The target is a winged helix DNA-binding domain-containing protein from Acidithiobacillus.

Target sequence: MQFTLPEIDNLIHAPIRLAVMTVLNEVEWADFKWLQDITQASDGNLASHLRTLENARYIQVDKTFQGRRPQTRYAISDLGRSAYLHYLSEMDSFLTRKGNARQ

Starting minibinder: DRDDDDDDRERERREEEMQFLLLVLILVARRNGIPRDTIKFLIKLLFQAFRRPPPDRDDRYDFFMDGLSKVIDNPDALDFFEDLFEFFFELFRQ

Backbone model:
């Protein structure tokens, strides 16, 4: 399509993964339930997207304990934050050029 | 029997619409300094609108725009969002 952006990070350019990266950029750590509440995704669907981001090293997964209970938590990595901000910068520049053409 | 190709094509269009609206939401919110808890709420609202969509595209957009208007006070920001949304809605018309 002539409206498709030419250079996009397909690891981020998906609704659930973009949303996950966006909210993890704002917090230090989040657990699965917190991310699931925001994305409205099924257990398997969210887990698959998180694994994709972990395999790319865009997020970190920490397995720890809160008292005696095992707890898995997620955080954006430095690599992931750089990729996310670059993705937003590319998209913002594209949309700004389109919007500014009317000023 | 349903036509599986038409169902897949409709799902892909909804996902494209969702991706675009999410991106615009994030970029506009960052430009306007929208608080992060408000951004999180709007992201959830957008996923809720697309998880159980109304019968047509206009109802999904009305649901989202109604929620947006309740948390964004700046009328110029709302007008910008509406103009941009309408522009891209026309581009995705079949």
């Amino acid at each position: 399509m002539q409206f498709t952006l030419p250079e996009i990070d397909n690891l981020i350019h998906a609704p659930i993964r973009l949303a996950v990266m966006t909210v993890l950029n704002e917090v230090e750590w989040a657990d699965f339930k917190w991310l699931q509440d925001i994305t409205q995704a099924s257990d398997g669907n969210l887990a698959s997207h998180l694994r994709t981001l972990e395999n790319a090293r865009y997020i970190q997964v920490d397995k720890t304990f809160q008292g005696r209970r095992p707890q898995t938590r997620y955080a954006i990595s430095d690599l992931g934050r750089s990729a996310y901000l670059h993705y937003l910068s590319e998209m913002d520049s594209f949309l700004t050029r389109k919007g500014n053409a009317r000023q | 029997d349903r036509d599986d190709d038409d169902d897949d094509r409709e799902r892909e269009r909804r996902e494209e619409e969702m991706q675009f609206l999410l991106l615009v939401l994030i970029l506009v919110a960052r430009r306007n300094g929208i608080p992060r808890d408000t951004i999180k709420f709007l992201i959830k609202l957008l996923f809720q609108a697309f998880r159980r969509p109304p019968p047509d595209r206009d109802d999904r957009y009305d649901f989202f725009m109604d929620g947006l208007s309740k948390v964004i006070d700046n009328p110029d920001a709302l007008d910008f969002f509406e103009d941009l949304f309408e522009f891209f809605f026309e581009l995705f018309r079949q």

Nothing here is measured in a lab: the structures and the effect of each mutation are computed predictions.

## Candidate 1

The starting design is the first template, and the mutations are Asn74Asp/Phe87Arg. Binder Asn74 sits in a loop with no lasting target contact, while Phe87, in helix 4, only grazes target Arg102. The variant is predicted to keep its affinity. Neither new side chain engages the target, so both positions look peripheral. The template stays.

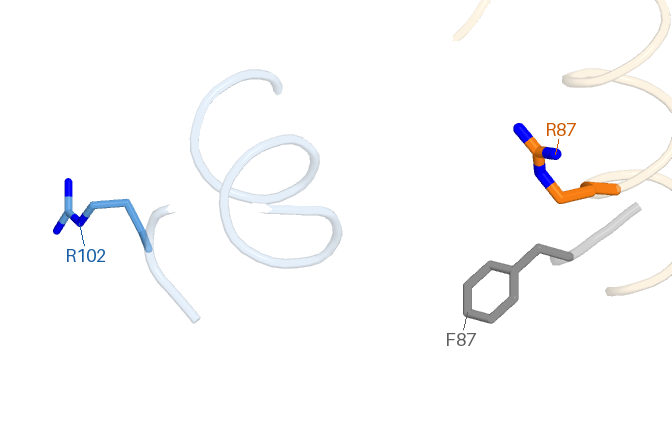
Binder Phe87Arg near target Arg102, with the old side chain gray, the new one orange and target residues blue. In every panel, a dashed line is a polar contact in that particular model; the text counts only contacts that most of the models share.

## Candidate 2

Leu22Val/Leu23Phe changes neighbors in binder helix 1. Leu22 rests against target Pro15, Leu18 and Ala19, and Leu23 against target Met91. I'd call this a big loser for predicted binding, and no reliable complex emerges. Valine may reach too little of this hydrophobic surface, or phenylalanine may crowd it.

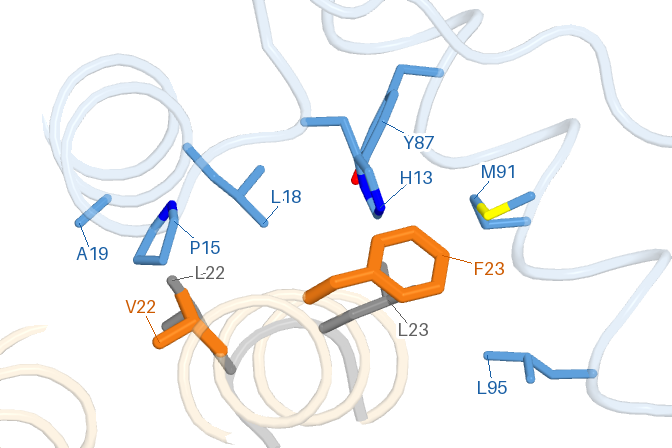
Binder Leu22Val/Leu23Phe among target Pro15, Leu18, Ala19 and Met91.

## Candidate 3

Next is Phe47Trp/Phe87Leu. Binder Phe47, in helix 2, nestles among target Pro15, Ile16, Ala19, Thr39 and Gln40, while Phe87 skims target Arg102. The variant is expected to bind far worse, with no trustworthy placement. Since binder position 87 has already tolerated arginine, I suspect the tryptophan is too large for its site.

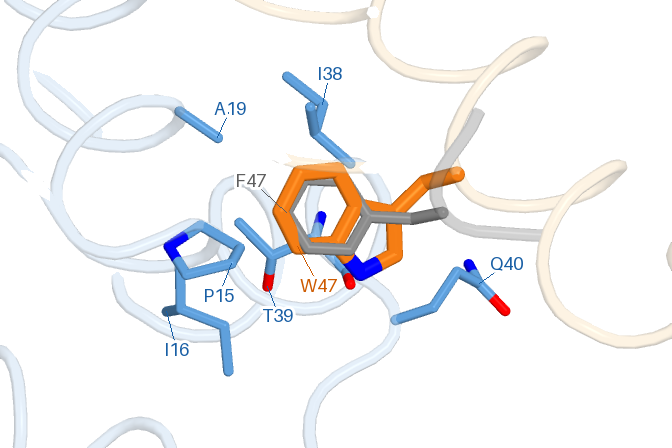
Binder Phe47Trp with target Pro15, Ile16, Ala19, Thr39 and Gln40.

## Candidate 4

Leu22Phe/Leu27Tyr puts aromatic rings into binder helix 1, where Leu22 contacts target Pro15, Leu18 and Ala19, and Leu27 contacts target Leu88 and Asp92. The variant loses much of its predicted affinity, and its position on the target becomes uncertain. Either ring, or both, could keep the helix from seating closely.

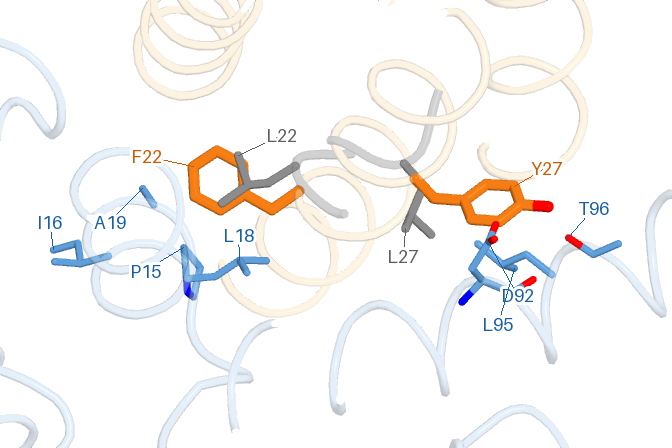
Binder Leu22Phe/Leu27Tyr laid onto the template's pose, near target Pro15, Leu18, Ala19 and Asp92.

## Candidate 5

In Arg31Glu/Leu91Phe, the binder's Arg31 starts with a salt bridge to target Asp92 and a hydrogen bond to target Thr96. Its Leu91, in helix 4, has no regular target contact. I'd call the pair neutral for predicted binding. Neither replacement holds on to the target, so the salt bridge seems dispensable, perhaps because water competes for these charges. The template is unchanged.

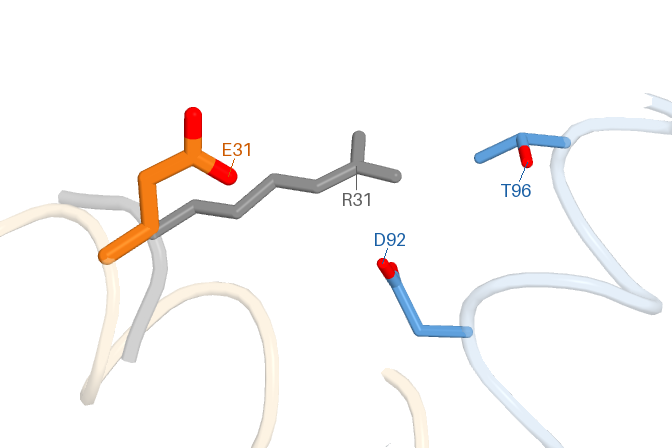
Binder Arg31Glu beside target Asp92 and Thr96.

## Candidate 6

Ile26Glu/Leu91Lys introduces charges. Binder Ile26, in helix 1, lies against target Leu18, Thr22 and Leu88, while binder Leu91 is off the interface. The variant is modelled to bind far worse and finds no convincing pose. Burying a carboxylate against leucines is costly, which makes the glutamate my main suspect, though the lysine could disturb the binder's fold.

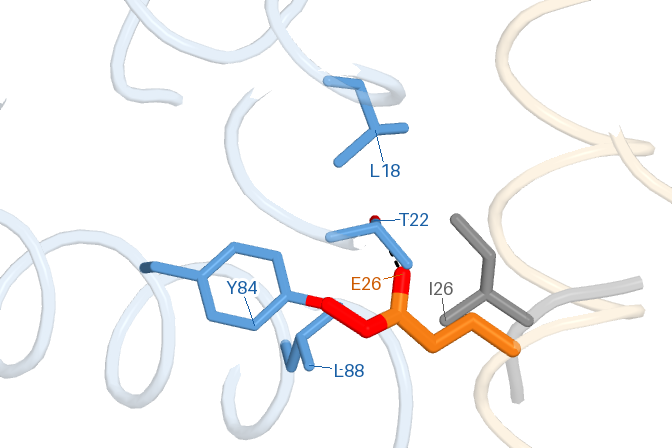
Binder Ile26Glu with target Leu18, Thr22, Tyr84 and Leu88.

## Candidate 7

Val24Ile/Phe47Tyr adds a methyl group at binder Val24, which makes no sustained target contact, and a hydroxyl at binder Phe47, which meets target Pro15, Ile16, Ala19, Thr39 and Gln40. Predicted affinity falls sharply, and the complex can't be modelled with confidence. Taken with the tryptophan result, this suggests little spare room around the ring, although neither substitution is tested alone.

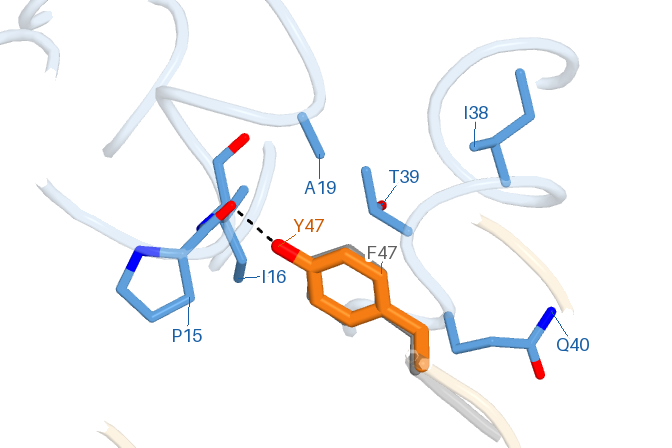
Binder Phe47Tyr with target Pro15, Ile16, Ala19, Thr39 and Gln40.

## Candidate 8

With Val28Gln/Lys40Ile, binder Val28 in helix 1 starts without a target partner, and Lys40 in helix 2 lies along target Trp34 and Ile38. I'd call this a winner for predicted binding, and it becomes the template.

Binder Ile40 keeps those contacts and adds target Val23, while Gln28 stays uninvolved. A hydrophobic side chain plausibly suits this greasy patch better than a charged one, though the mutations aren't separated. The gain comes despite binder Ile43 losing target Ile38 and binder Phe47 losing target Gln40.

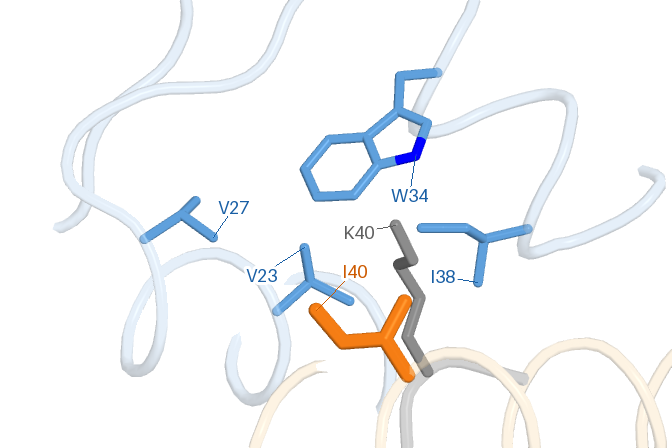
Binder Lys40Ile with target Val23, Val27, Trp34 and Ile38.

## Candidate 9

Leu22Val/Leu27Ala shortens binder Leu22, which covers target Pro15, Leu18 and Ala19, and binder Leu27, which meets target Leu88 and Asp92. The computed result is far weaker binding. Binder Val22 reaches only target Leu18, and Ala27 just brushes target Asp92. Lost hydrophobic packing is the likely cause, and the valine is shared with candidate 2, which also drops steeply.

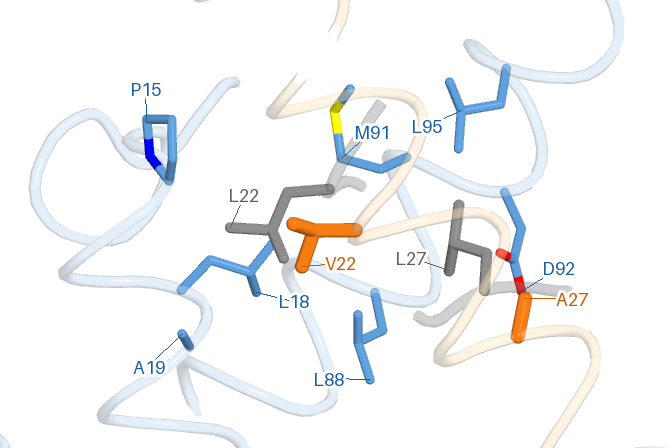
Binder Leu22Val/Leu27Ala near target Pro15, Leu18, Ala19, Leu88 and Asp92.

## Candidate 10

Phe20Arg/Ile43Gly touches both interface helices. In the current template, binder Phe20 leans on target Leu95 and binder Ile43 on target Thr22. The variant is predicted to lose a great deal of affinity, with no dependable pose. Arginine brings charge to a nonpolar contact, while glycine removes a side chain and tends to loosen helices. Either could be responsible.

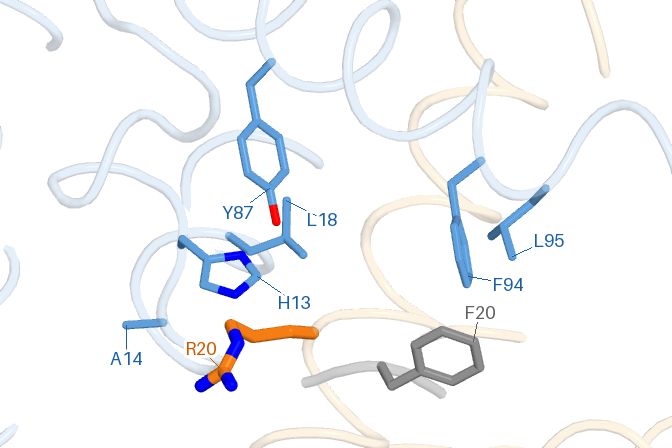
Binder Phe20Arg laid onto the template's pose, near target Leu18, Tyr87, Phe94 and Leu95.

## Candidate 11

Leu27Val/Arg51Lys trims binder Leu27, against target Leu88 and Asp92, and binder Arg51, against target Gln40 from helix 2. I'd call it a loser for predicted binding.

Binder Val27 now meets target Thr22 and Leu88, and Lys51 hydrogen-bonds to target Gln40, but the whole binder shifts. Its Phe20 moves onto target His13 and Leu18, and its Leu23 onto target Pro15, while its Met18 leaves Pro15 and its Gln19 stops packing against target His13 and Ala14. The new arrangement apparently fits less well, and I can't tell which mutation drives it.

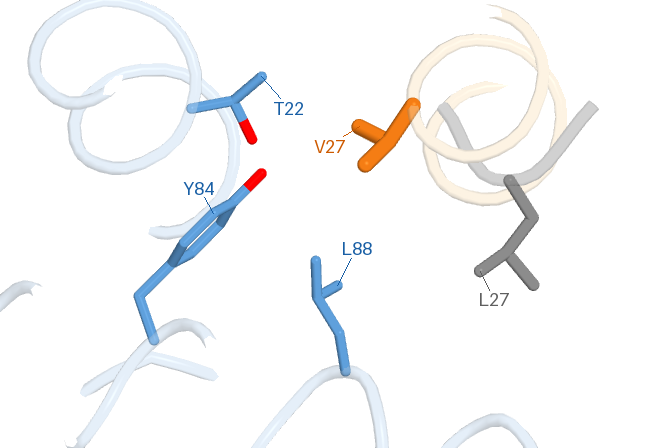
Binder Leu27Val with target Thr22, Tyr84 and Leu88, the old binder laid onto the new pose.

## Candidate 12

Arg31Thr/Phe80Tyr replaces binder Arg31, the salt-bridge partner of target Asp92, and binder Phe80, a helix 4 residue with no stable target contact. The variant is expected to bind about equally, so the template stands. Neither new residue settles against the target. As with glutamate earlier, losing this salt bridge appears to cost little.

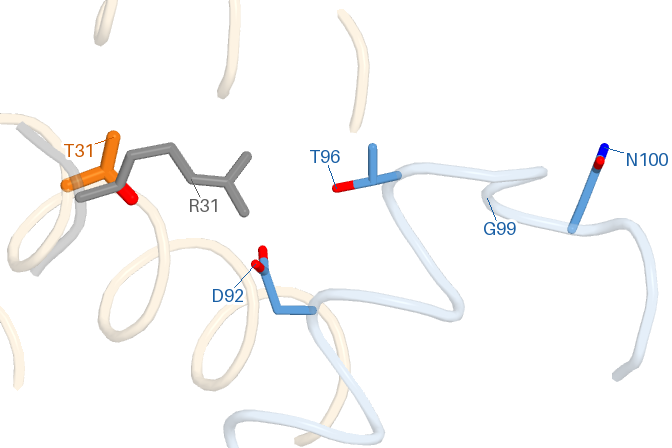
Binder Arg31Thr near target Asp92 and Thr96.

## Candidate 13

Gln19Thr/Leu27Ser acts on binder helix 1. Gln19 hydrogen-bonds to target His13 and Tyr87 and sits against target His13, Ala14 and Pro15, while Leu27 contacts target Leu88 and Asp92. The variant keeps its predicted affinity and isn't carried forward.

Binder Thr19 still touches target His13 and Ala14 without the hydrogen bonds, and Ser27 forms one to target Asp92. Elsewhere, binder Phe47 regains target Gln40 and binder Leu22 loses target Leu18. The gains may offset the losses, but evidently neither original side chain is indispensable.

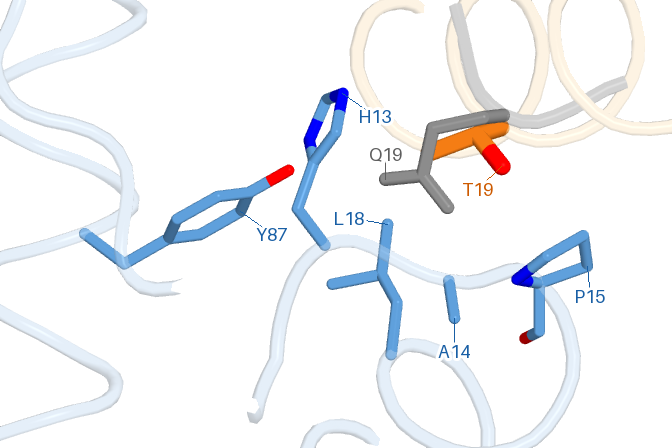
Binder Gln19Thr with target His13, Ala14, Pro15 and Tyr87.

## Candidate 14

In Leu27Tyr/Lys44Val, binder Leu27 again starts on target Leu88 and Asp92. Binder Lys44, in helix 2, forms a salt bridge with target Asp37 and rests on target Ile38. I'd call this a heavy loser for predicted binding.

Binder Tyr27 hydrogen-bonds to target Asp92 and reaches target Leu95, but leaves Leu88. Binder Val44 retains only target Ile38, and binder Ile40 loses target Val23. The missing salt bridge may matter, as may the ring's bulk, since candidate 4 also carries this tyrosine and drops sharply.

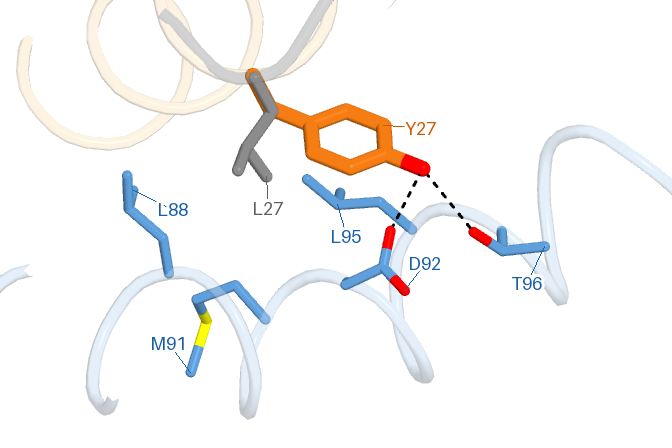
Binder Leu27Tyr with target Leu88, Asp92 and Leu95.

## Candidate 15

Leu27Ile/Leu91Ala reshapes binder Leu27, the contact for target Leu88 and Asp92, and shrinks binder Leu91, away from the interface. The variant is predicted to bind better and takes over as the template.

Binder Ile27 trades target Leu88 for target Met91 and keeps Asp92, while binder Ala91 makes no lasting contact. Isoleucine may fit this target helix more snugly without a ring's bulk, but an indirect effect of the alanine is also possible.

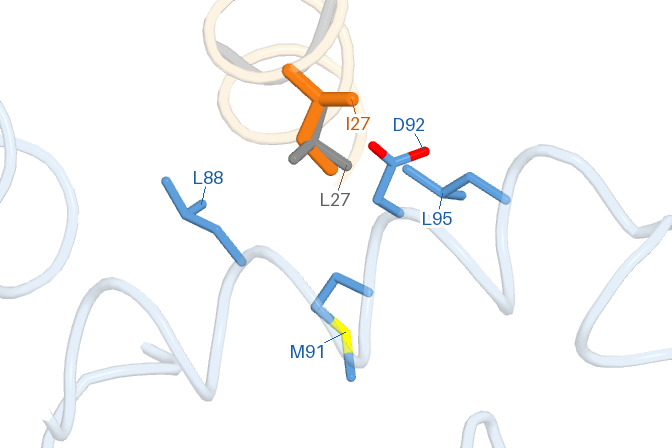
Binder Leu27Ile with target Leu88, Met91, Asp92 and Leu95.

## Candidate 16

Gln48Lys/Leu68Ile changes binder Gln48, which touches target Gln40 from helix 2, and binder Leu68, in helix 3 and clear of the target. The variant loses affinity in the prediction. Binder Lys48 still touches target Gln40 and Ile68 remains uninvolved, so the contacts don't explain the drop.

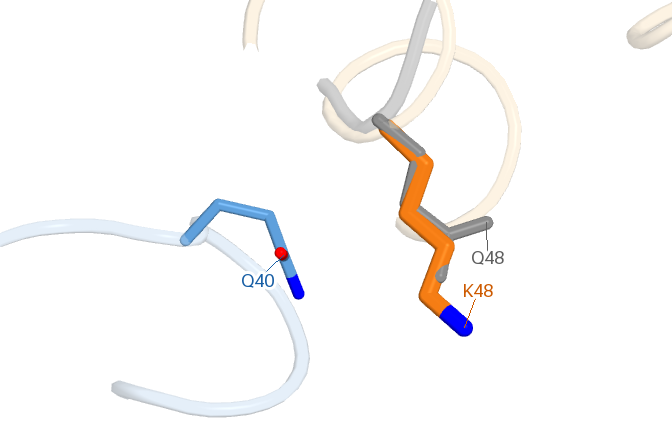
Binder Gln48Lys beside target Gln40.

## Candidate 17

Glu16Asn/Met18Leu falls in binder helix 1, where Glu16 has no consistent partner and Met18 rests on target Pro15. I'd call it a loser for predicted binding. Neither replacement holds a target contact, and the pose moves: binder Phe20 takes over target His13 and Pro15 and reaches Leu18, while binder Gln19 loses its packing. This resembles candidate 11, and suggests methionine's reach helps keep the helix in register.

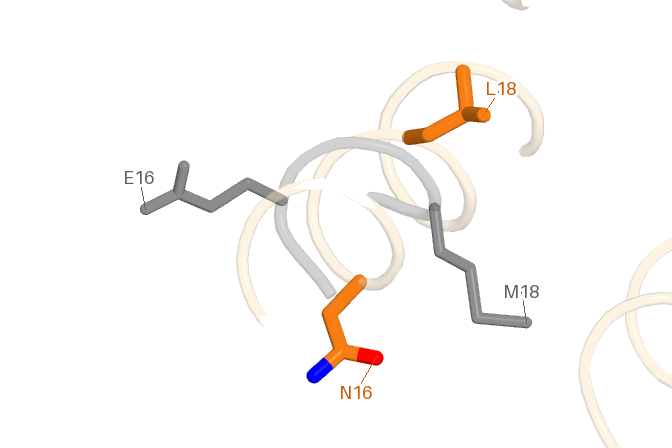
Binder Glu16Asn/Met18Leu, the old binder laid onto the new pose, with no target residue close enough to draw.

## Candidate 18

With Glu15Asp/Ile26Lys, binder Glu15 starts by skimming target Pro15, and binder Ile26 sits among target Leu18, Thr22 and Leu88. The variant is expected to bind far worse.

Binder Asp15 settles against target Pro15. Binder Lys26 contacts target Thr22, Tyr84 and Leu88 and forms a salt bridge with target Glu26, but gives up Leu18. Binder Leu23, Arg30 and Ile40 also lose target Leu95, Leu88 and Val23, respectively. With the earlier glutamate result, I infer that this site dislikes either charge, even when a salt bridge is available.

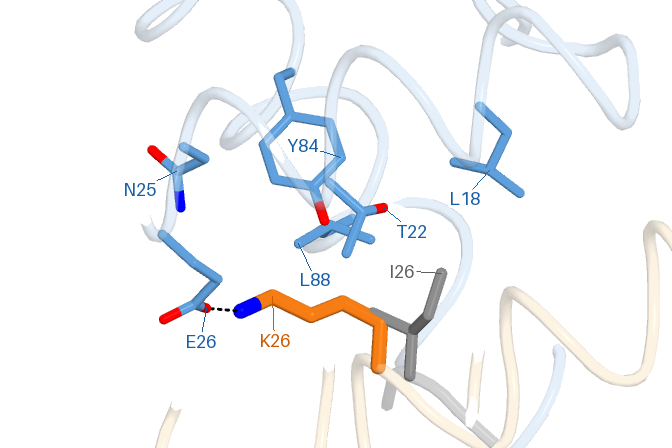
Binder Ile26Lys with target Leu18, Thr22, Glu26, Tyr84 and Leu88.

## Candidate 19

Leu22Phe/Arg36Tyr replaces binder Leu22, now on target Pro15 and Leu18, and binder Arg36, which lies along target Glu26 from helix 2 and hydrogen-bonds to its backbone. The variant loses predicted affinity.

Binder Phe22 adds target Ala19, and Tyr36 contacts target Glu26 and Val27 without the hydrogen bond. Binder Ile43 regains target Ile38, while binder Leu23 loses target Leu95. Ring crowding or the lost bond could outweigh the extra packing.

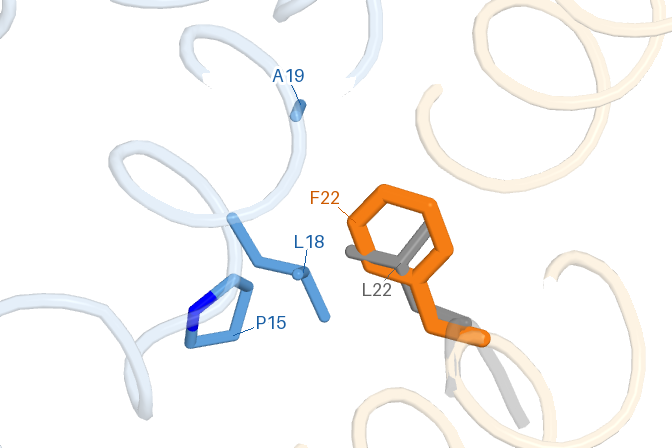
Binder Leu22Phe with target Pro15, Leu18 and Ala19.

## What the predictions favor

The best design overall is candidate 15, carrying Leu27Ile/Val28Gln/Lys40Ile/Leu91Ala. It is predicted to bind better than the start, with a confidently modelled interface.

Final sequence: DRDDDDDDRERERREEEMQFLLLVLIIQARRNGIPRDTIIFLIKLLFQAFRRPPPDRDDRYDFFMDGLSKVIDNPDALDFFEDLFEFFFEAFRQ

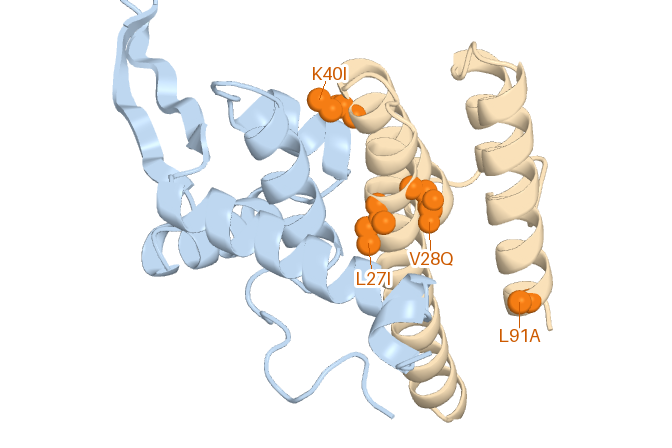
The final complex, target pale blue and binder pale orange, with side chains that differ from the start as orange spheres.

The predictions favor well-fitted hydrophobic side chains on binder helices 1 and 2, though paired mutations make each assignment an inference. On helix 1, keep Met18 and Leu22 at target Pro15, Phe20 and Leu23 toward target Leu95, and Ile26 against target Leu18, Thr22 and Leu88. Binder position 27 does best with isoleucine, although serine bonding to target Asp92 is tolerated. On helix 2, favor Ile40 on target Val23, Trp34 and Ile38, Ile43 on target Thr22, and Phe47 beside target Pro15, Ile16, Ala19 and Thr39.

Among the binder's polar residues, Arg31 and Gln19 look replaceable, while Arg36, Lys44, Gln48 and Arg51 are safer kept. In the binder, avoid charge at 20 or 26, valine or phenylalanine at 22, tyrosine at 27, glycine at 43 and larger rings at 47. Be wary, too, of changes that slide helix 1 away from its seat at target His13 to Pro15.